# A nanobody at the surface of a MoaD/ThiS family protein

A phenylalanine projects from a strand of the target, a MoaD/ThiS family protein from Chloroflexota, at a site that also includes acidic residues, several arginines and a tail ending in two glycines. Every structure and binding change described here is a computational prediction, not an experimental observation.

Target sequence: MPTLRIPTHLRSHTEEQREVRVSGDTVAKILADFATRYPAVRPHVFDENGELRPFVNLFLNDEDVRFLQGTETHVNEDDRLMLLSTVAGG

Starting nanobody: QVQLQESGGGLVQAGGSLRLSCAASGSILSDYIVGWYRQAPGKQRELLASIHPDGRIRYADSVKDRFTISRDNAKNTVYLQINSLKPEDTAVYYCNSYLIDEDANAESYWGQGTQVTVSS

Computed backbone of the complex, before any changes:
């Protein structure tokens, strides 16, 4: 199963886990599985339209999925995902 | 305090080229993932290219044949060479640097932007 690394400020919503195992063969399915298992992350990760918030990014094996196929990006069994929250700096 | 400053924008005719610069103070850019973005009026900010500390480079498909990112560590500066410019490349261009820690937290910094205007 792929793994999803969780940023510190969301861990209270994922039972204090740094990583969780997730199911899906696309980024879209992975995100859906994640939000289904941990519903409290939804307002922190998704906007009211169900899209990722502007400050939330997803990396697959250290690659920003925006350089791949976005939510359609294929995910393999041993892949590592990282959910990032970035803040605009000065 | 970390500050990024873009420069090198301007008015250019279609088919022309510019070299944009992102110079940093208060940080060493070679330790960061540095990305170039652009934002046209009324559109979301678009990721164009990135360079990683290990030298790995990526491009968005929309620009991969025309844009080249590079880094000069001695000048603490990252460049974006933008060639074969089209009117649709008109936008404010931004650089962003960020560091991802082992806890998947990201600290990021943005520059003020440099305007690129491409006339037909």
């Amino acid at each position: 199963m792929p793994t999803l690394r969780i940023p510190t400020h969301l861990r209270s919503h994922t039972e204090e886990q740094r990583e969780v195992r997730v199911s899906g063969d696309t980024v879209a399915k992975i995100l859906a599985d994640f939000a289904t298992r941990y519903p409290a992350v939804r307002p922190h990760v998704f906007d009211e339209n169900g899209e990722l918030r502007p400050f939330v990014n997803l990396f697959l094996n250290d690659e920003d999925v925006r350089f791949l196929q976005g939510t359609e990006t294929h995910v393999n069994e041993d892949d590592r995902l990282m959910l990032l929250s970035t803040v605009a700096g000065g | 305090q970390v500050q990024l400053q873009e420069s090198g924008g301007g008015l250019v005719q279609a088919g022309g080229s510019l070299r944009l610069s992102c110079a940093a103070s208060g940080s060493i850019l070679s330790d960061y993932i540095v990305g170039w973005y652009r934002q046209a009026p009324g559109k979301q900010r678009e990721l164009l290219a990135s360079i990683h500390p290990d030298g790995r480079i990526r491009y968005a498909d929309s620009v991969k044949d025309r844009f080249t990112i590079s880094r000069d560590n001695a000048k603490n500066t990252v460049y974006l060479q933008i060639n074969s410019l089209k009117p649709e490349d008109t936008a404010v261009y931004y650089c962003n640097s960020y560091l991802i820690d082992e806890d998947a937290n990201a600290e990021s910094y943005w520059g003020q932007g440099t305007q690129v205007t491409v006339s037909s």

Residues are numbered sequentially along each chain, not by an antibody scheme. The strand phenylalanine is target F59, which meets Y98 and I100 of the binder's CDR3 loop, while CDR2 faces target E63 and F67. Each mutant is built on the running best and compared with it.

## CDR2 and the acidic loop

R58N, in the binder's CDR2, ranks worse than the starting design. R58 forms a salt bridge with target E63 and lies against target F67. Asparagine is shorter and uncharged, so it probably cannot do both jobs, although the mutant's pose is too uncertain to tell.

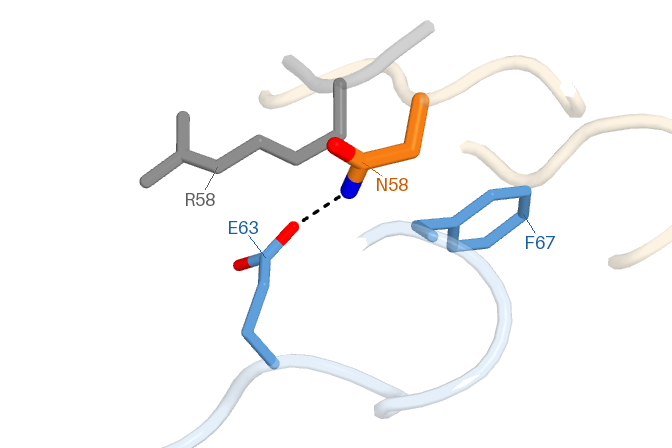
R58N beside target E63 and F67, with the old side chain gray, the new one orange and target residues blue. Each close-up shows one of several predicted models, with close polar atoms joined by dashes; the description keeps to bonds found in a majority of the models.

With R56K, also in CDR2, predicted affinity holds about level. Lysine keeps the salt bridge to target E63 and the hydrogen bond to the backbone of target D62, losing only some packing against E63. Either positive side chain seems to serve, and the running best retains arginine.

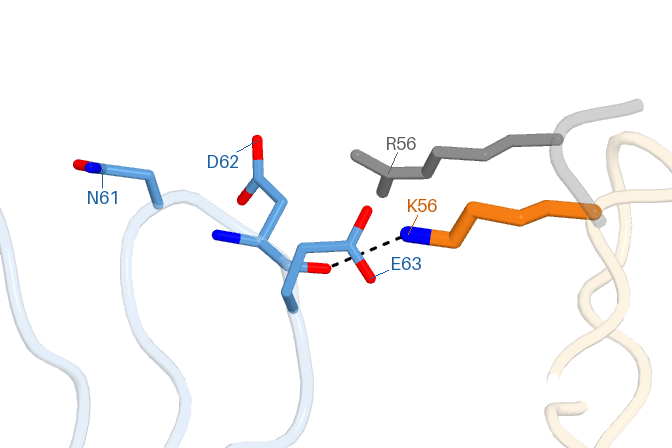
R56K beside target N61, D62 and E63.

## CDR3, the strands and the tail

A104F makes computed binding go up and becomes the running best. Alanine touches target R5 and M82; phenylalanine keeps both and reaches target R18, plausibly covering more of these long side chains. Binder A106, E107 and S108 also gain contacts with the target's tail, while binder E102 loses a backbone hydrogen bond to R5.

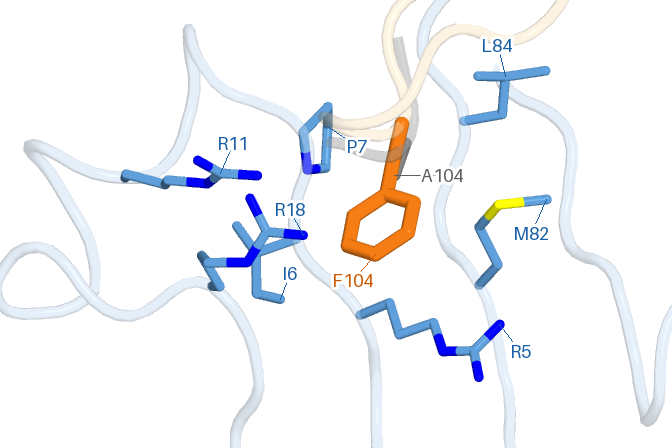
A104F among target R5, R18, M82 and their neighbours.

D103P brings a predicted loss. Proline preserves a backbone hydrogen bond to target R11 but cannot replace aspartate's salt bridges to target R11 and R18, and the pose shifts. This basic patch appears to favor a negative partner, though proline's rigidity may also contribute.

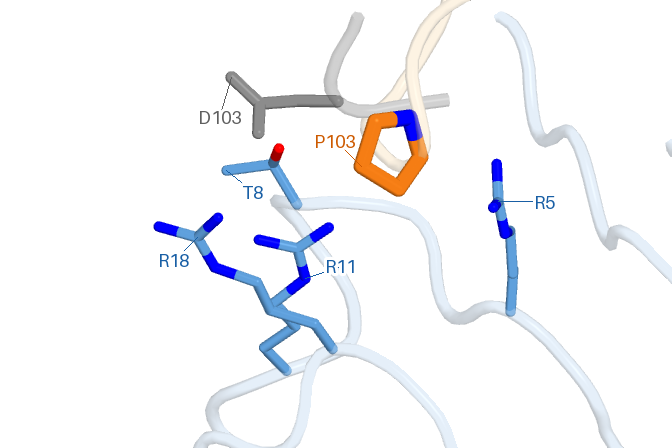
D103P with target R5, T8, R11 and R18.

Predicted affinity falls with Y109Q. Tyrosine rests against target G89, whereas glutamine only grazes target V87, and binder A106 and S108 lose their backbone hydrogen bonds with V87. A flat ring may give the glycine-rich tail a better surface to settle on.

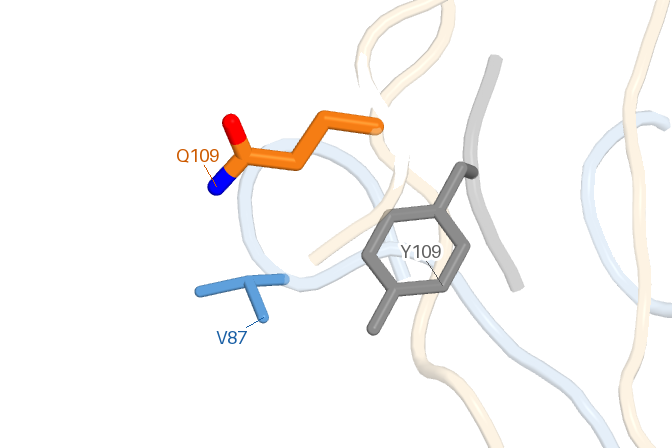
Y109Q near target V87, with the old binder laid onto the new pose.

The F104W mutant ranks worse. Phenylalanine contacts target R5, R18 and M82, but tryptophan keeps only R5. The pose shifts, breaking binder D103's salt bridge to target R11 and binder N105's hydrogen bonds to target T8. The larger ring is probably too bulky here.

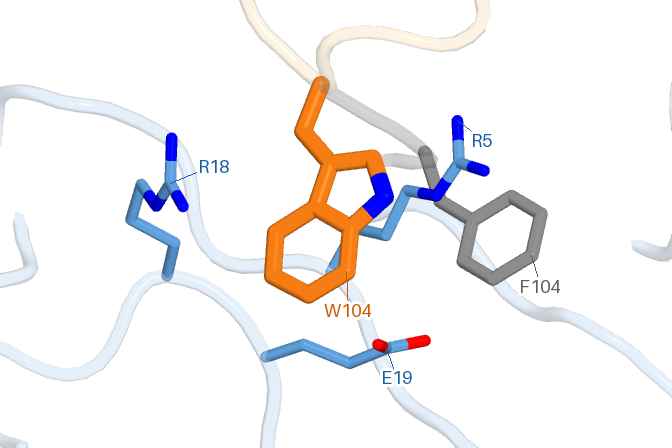
F104W near target R5, R18 and E19, with the old binder laid onto the new pose.

Computed binding goes down with N105D. Like asparagine, aspartate hydrogen-bonds to target T8, including its backbone, so the local contacts do not explain the result. Binder A106, E107 and S108 do lose contacts with the tail, perhaps an indirect effect of the new charge.

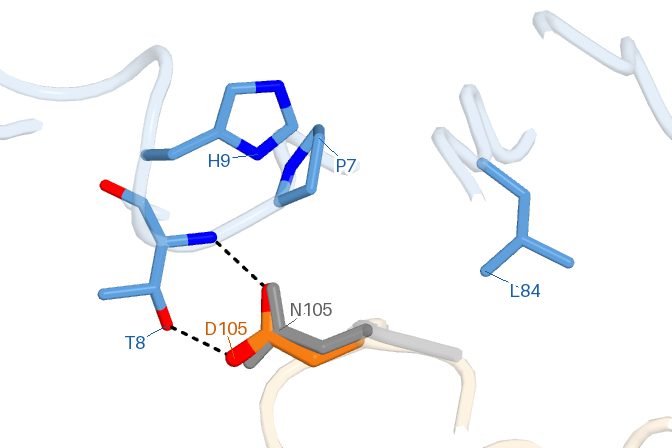
N105D with target P7, T8, H9 and L84.

N105H gives a large predicted loss. The mutant cannot be placed reliably on the target, so its contacts are unknown. Histidine's ring may be unable to reproduce the hydrogen bonds that the compact amide makes with target T8.

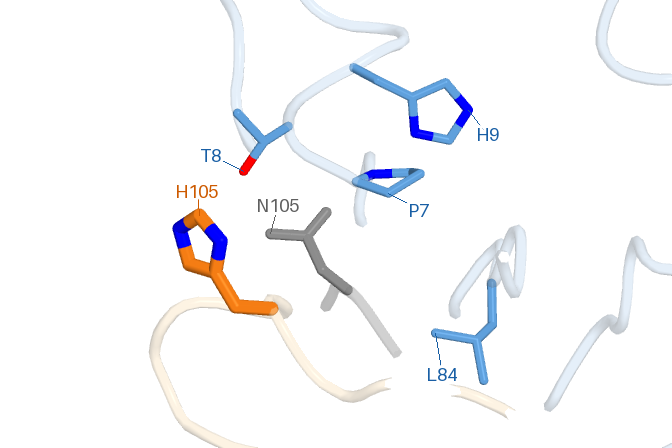
N105H laid onto the earlier design's pose, near target P7, T8, H9 and L84.

## CDR2 between loop and helix

With R58M, predicted affinity falls steeply. Methionine touches target E63 and F67 but forms no salt bridge, and binder S108 loses a backbone hydrogen bond with target V87. Since a long neutral side chain fares poorly, as the short asparagine does, the charge seems to matter.

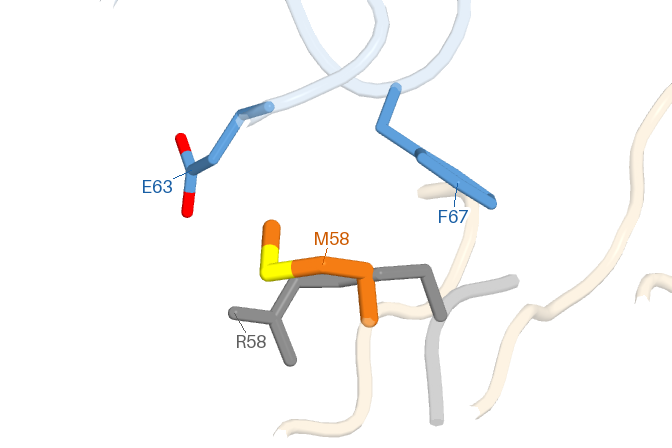
R58M beside target E63 and F67.

## CDR3 at the base of the tail

A106V ranks better and joins F104 in the running best. Both alanine and valine contact target L84 and T86, but the branched valine may fit that surface more snugly. The contacts alone do not explain the predicted gain, since several disappear, including the backbone hydrogen bonds from binder positions 106 and 108 to target V87.

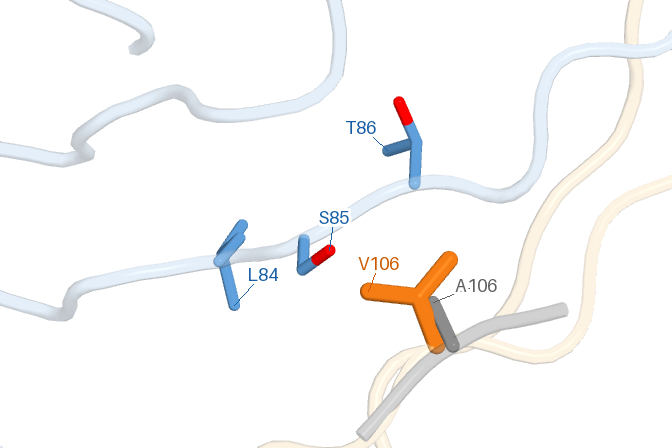
A106V against target L84, S85 and T86.

N105D, now made alongside V106, sends computed binding far down. Asparagine still hydrogen-bonds to target T8 in the running best, but this time the aspartate mutant has no dependable pose. The same replacement can evidently cost more when its surroundings change.

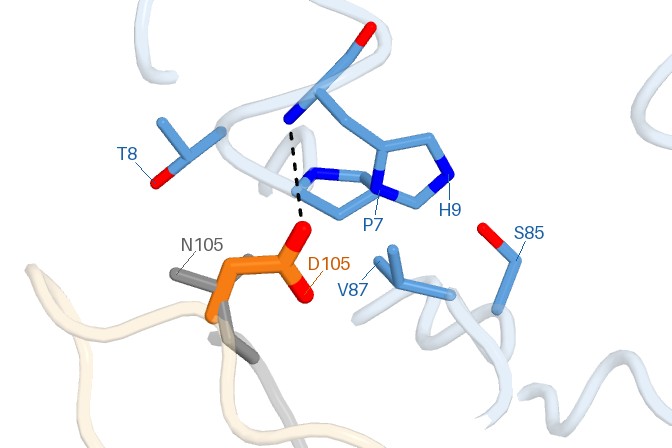
N105D with target P7, T8, H9, S85 and V87.

## The acidic and basic patches

On this running best, R58M ranks worse. Methionine stays against target F67 but gives up the salt bridge to target E63. The predicted loss is smaller than before, yet it again suggests that packing cannot substitute for the charge pair.

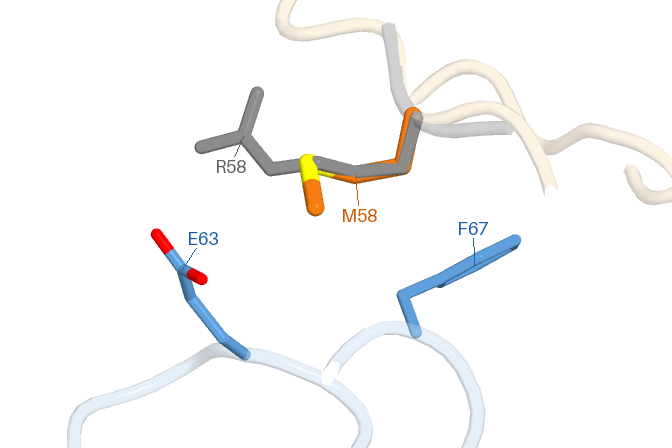
R58M next to target E63 and F67.

Predicted affinity falls sharply with F104P. The ring now lies against target R5, I6 and M82; proline instead touches target R18 and makes a backbone hydrogen bond to target R11. The pose shifts, and binder I100 leaves target L84. Removing the ring and constraining the backbone could both be responsible.

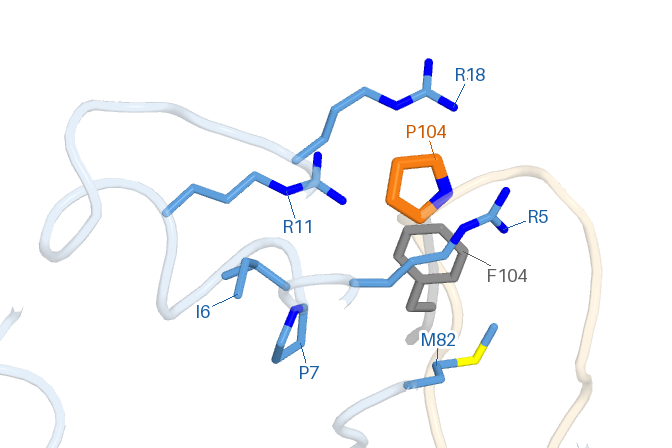
F104P among target R5, I6, P7, R11, R18 and M82.

## Around target F59 and T8

H52F, in CDR2, yields a predicted gain and is carried forward. Histidine only brushes target F59 and D62, whereas phenylalanine settles against F59. A nonpolar ring probably suits this aromatic partner better than the smaller, polar histidine does.

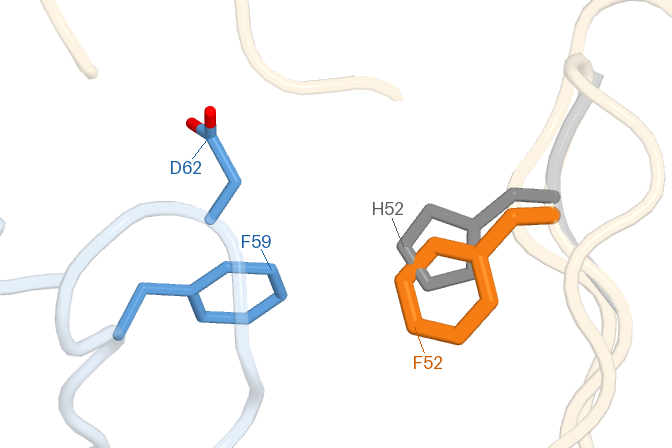
H52F beside target F59 and D62.

N105H, made with F52 in place, ranks far worse. Once more, no trustworthy pose shows what becomes of the hydrogen bonds to target T8. Together with the aspartate results, this suggests that the position needs both asparagine's size and its neutral amide.

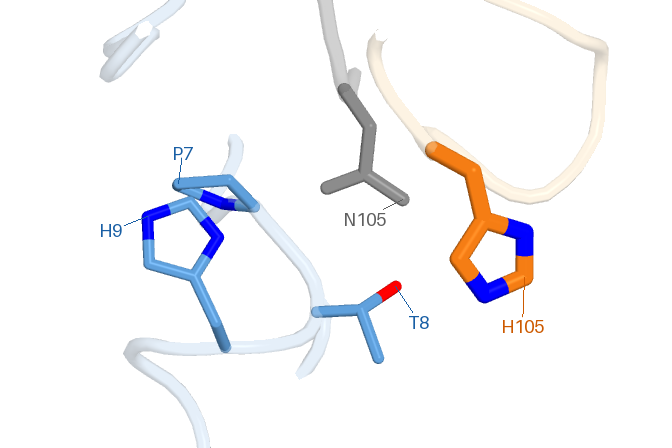
N105H near target P7, T8 and H9.

F52L makes computed binding go down. Unlike the ring, which meets target F59, leucine finds no stable contact. Binder R56 also loses its hydrogen bond to target D62, although binder V106 gains one with target V87. Hydrophobicity alone seems insufficient without the ring's reach and flat face.

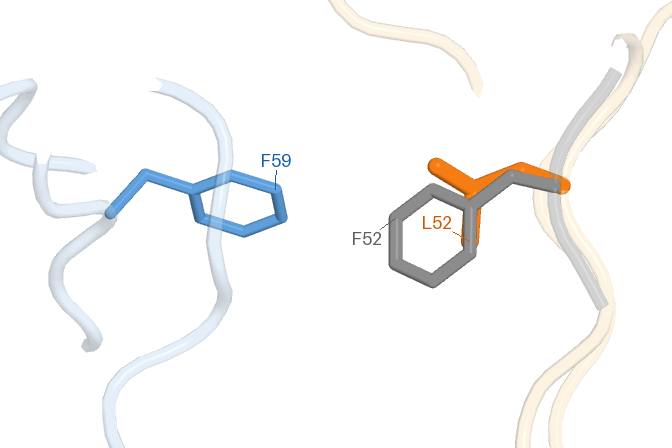
F52L beside target F59.

## The whole interface

The best design overall is H52F+A104F+A106V, which ranks far better than the start and has a confidently predicted interface.

Final nanobody: QVQLQESGGGLVQAGGSLRLSCAASGSILSDYIVGWYRQAPGKQRELLASIFPDGRIRYADSVKDRFTISRDNAKNTVYLQINSLKPEDTAVYYCNSYLIDEDFNVESYWGQGTQVTVSS

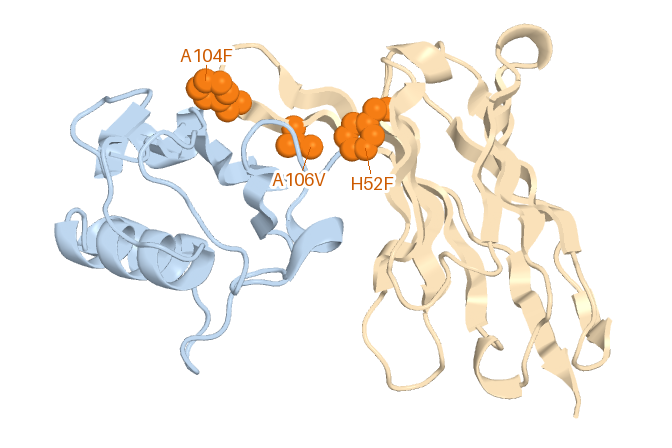
The final complex, with the target pale blue, the binder pale orange and the side chains changed by H52F+A104F+A106V as orange spheres.

The predictions favor a binder that covers the target's strands with well-fitted nonpolar side chains: phenylalanine at 52 against target F59, phenylalanine at 104 against target R5, I6 and M82, and valine at 106 against target L84 and T86. Binder I33, Y98 and I100 also surround F59, though no mutant tests them. Tyrosine is preferred over glutamine at 109, beside the target's terminal glycines.

Around this surface, the predictions favor matched polar partners. Binder R58 pairs with target E63, as does arginine or lysine at 56. Binder D103 pairs with target R11 and R18, and binder N105 hydrogen-bonds to target T8. The computed results argue against neutral replacements at 58, proline at 103 or 104, tryptophan at 104, aspartate or histidine at 105, and leucine in place of phenylalanine at 52.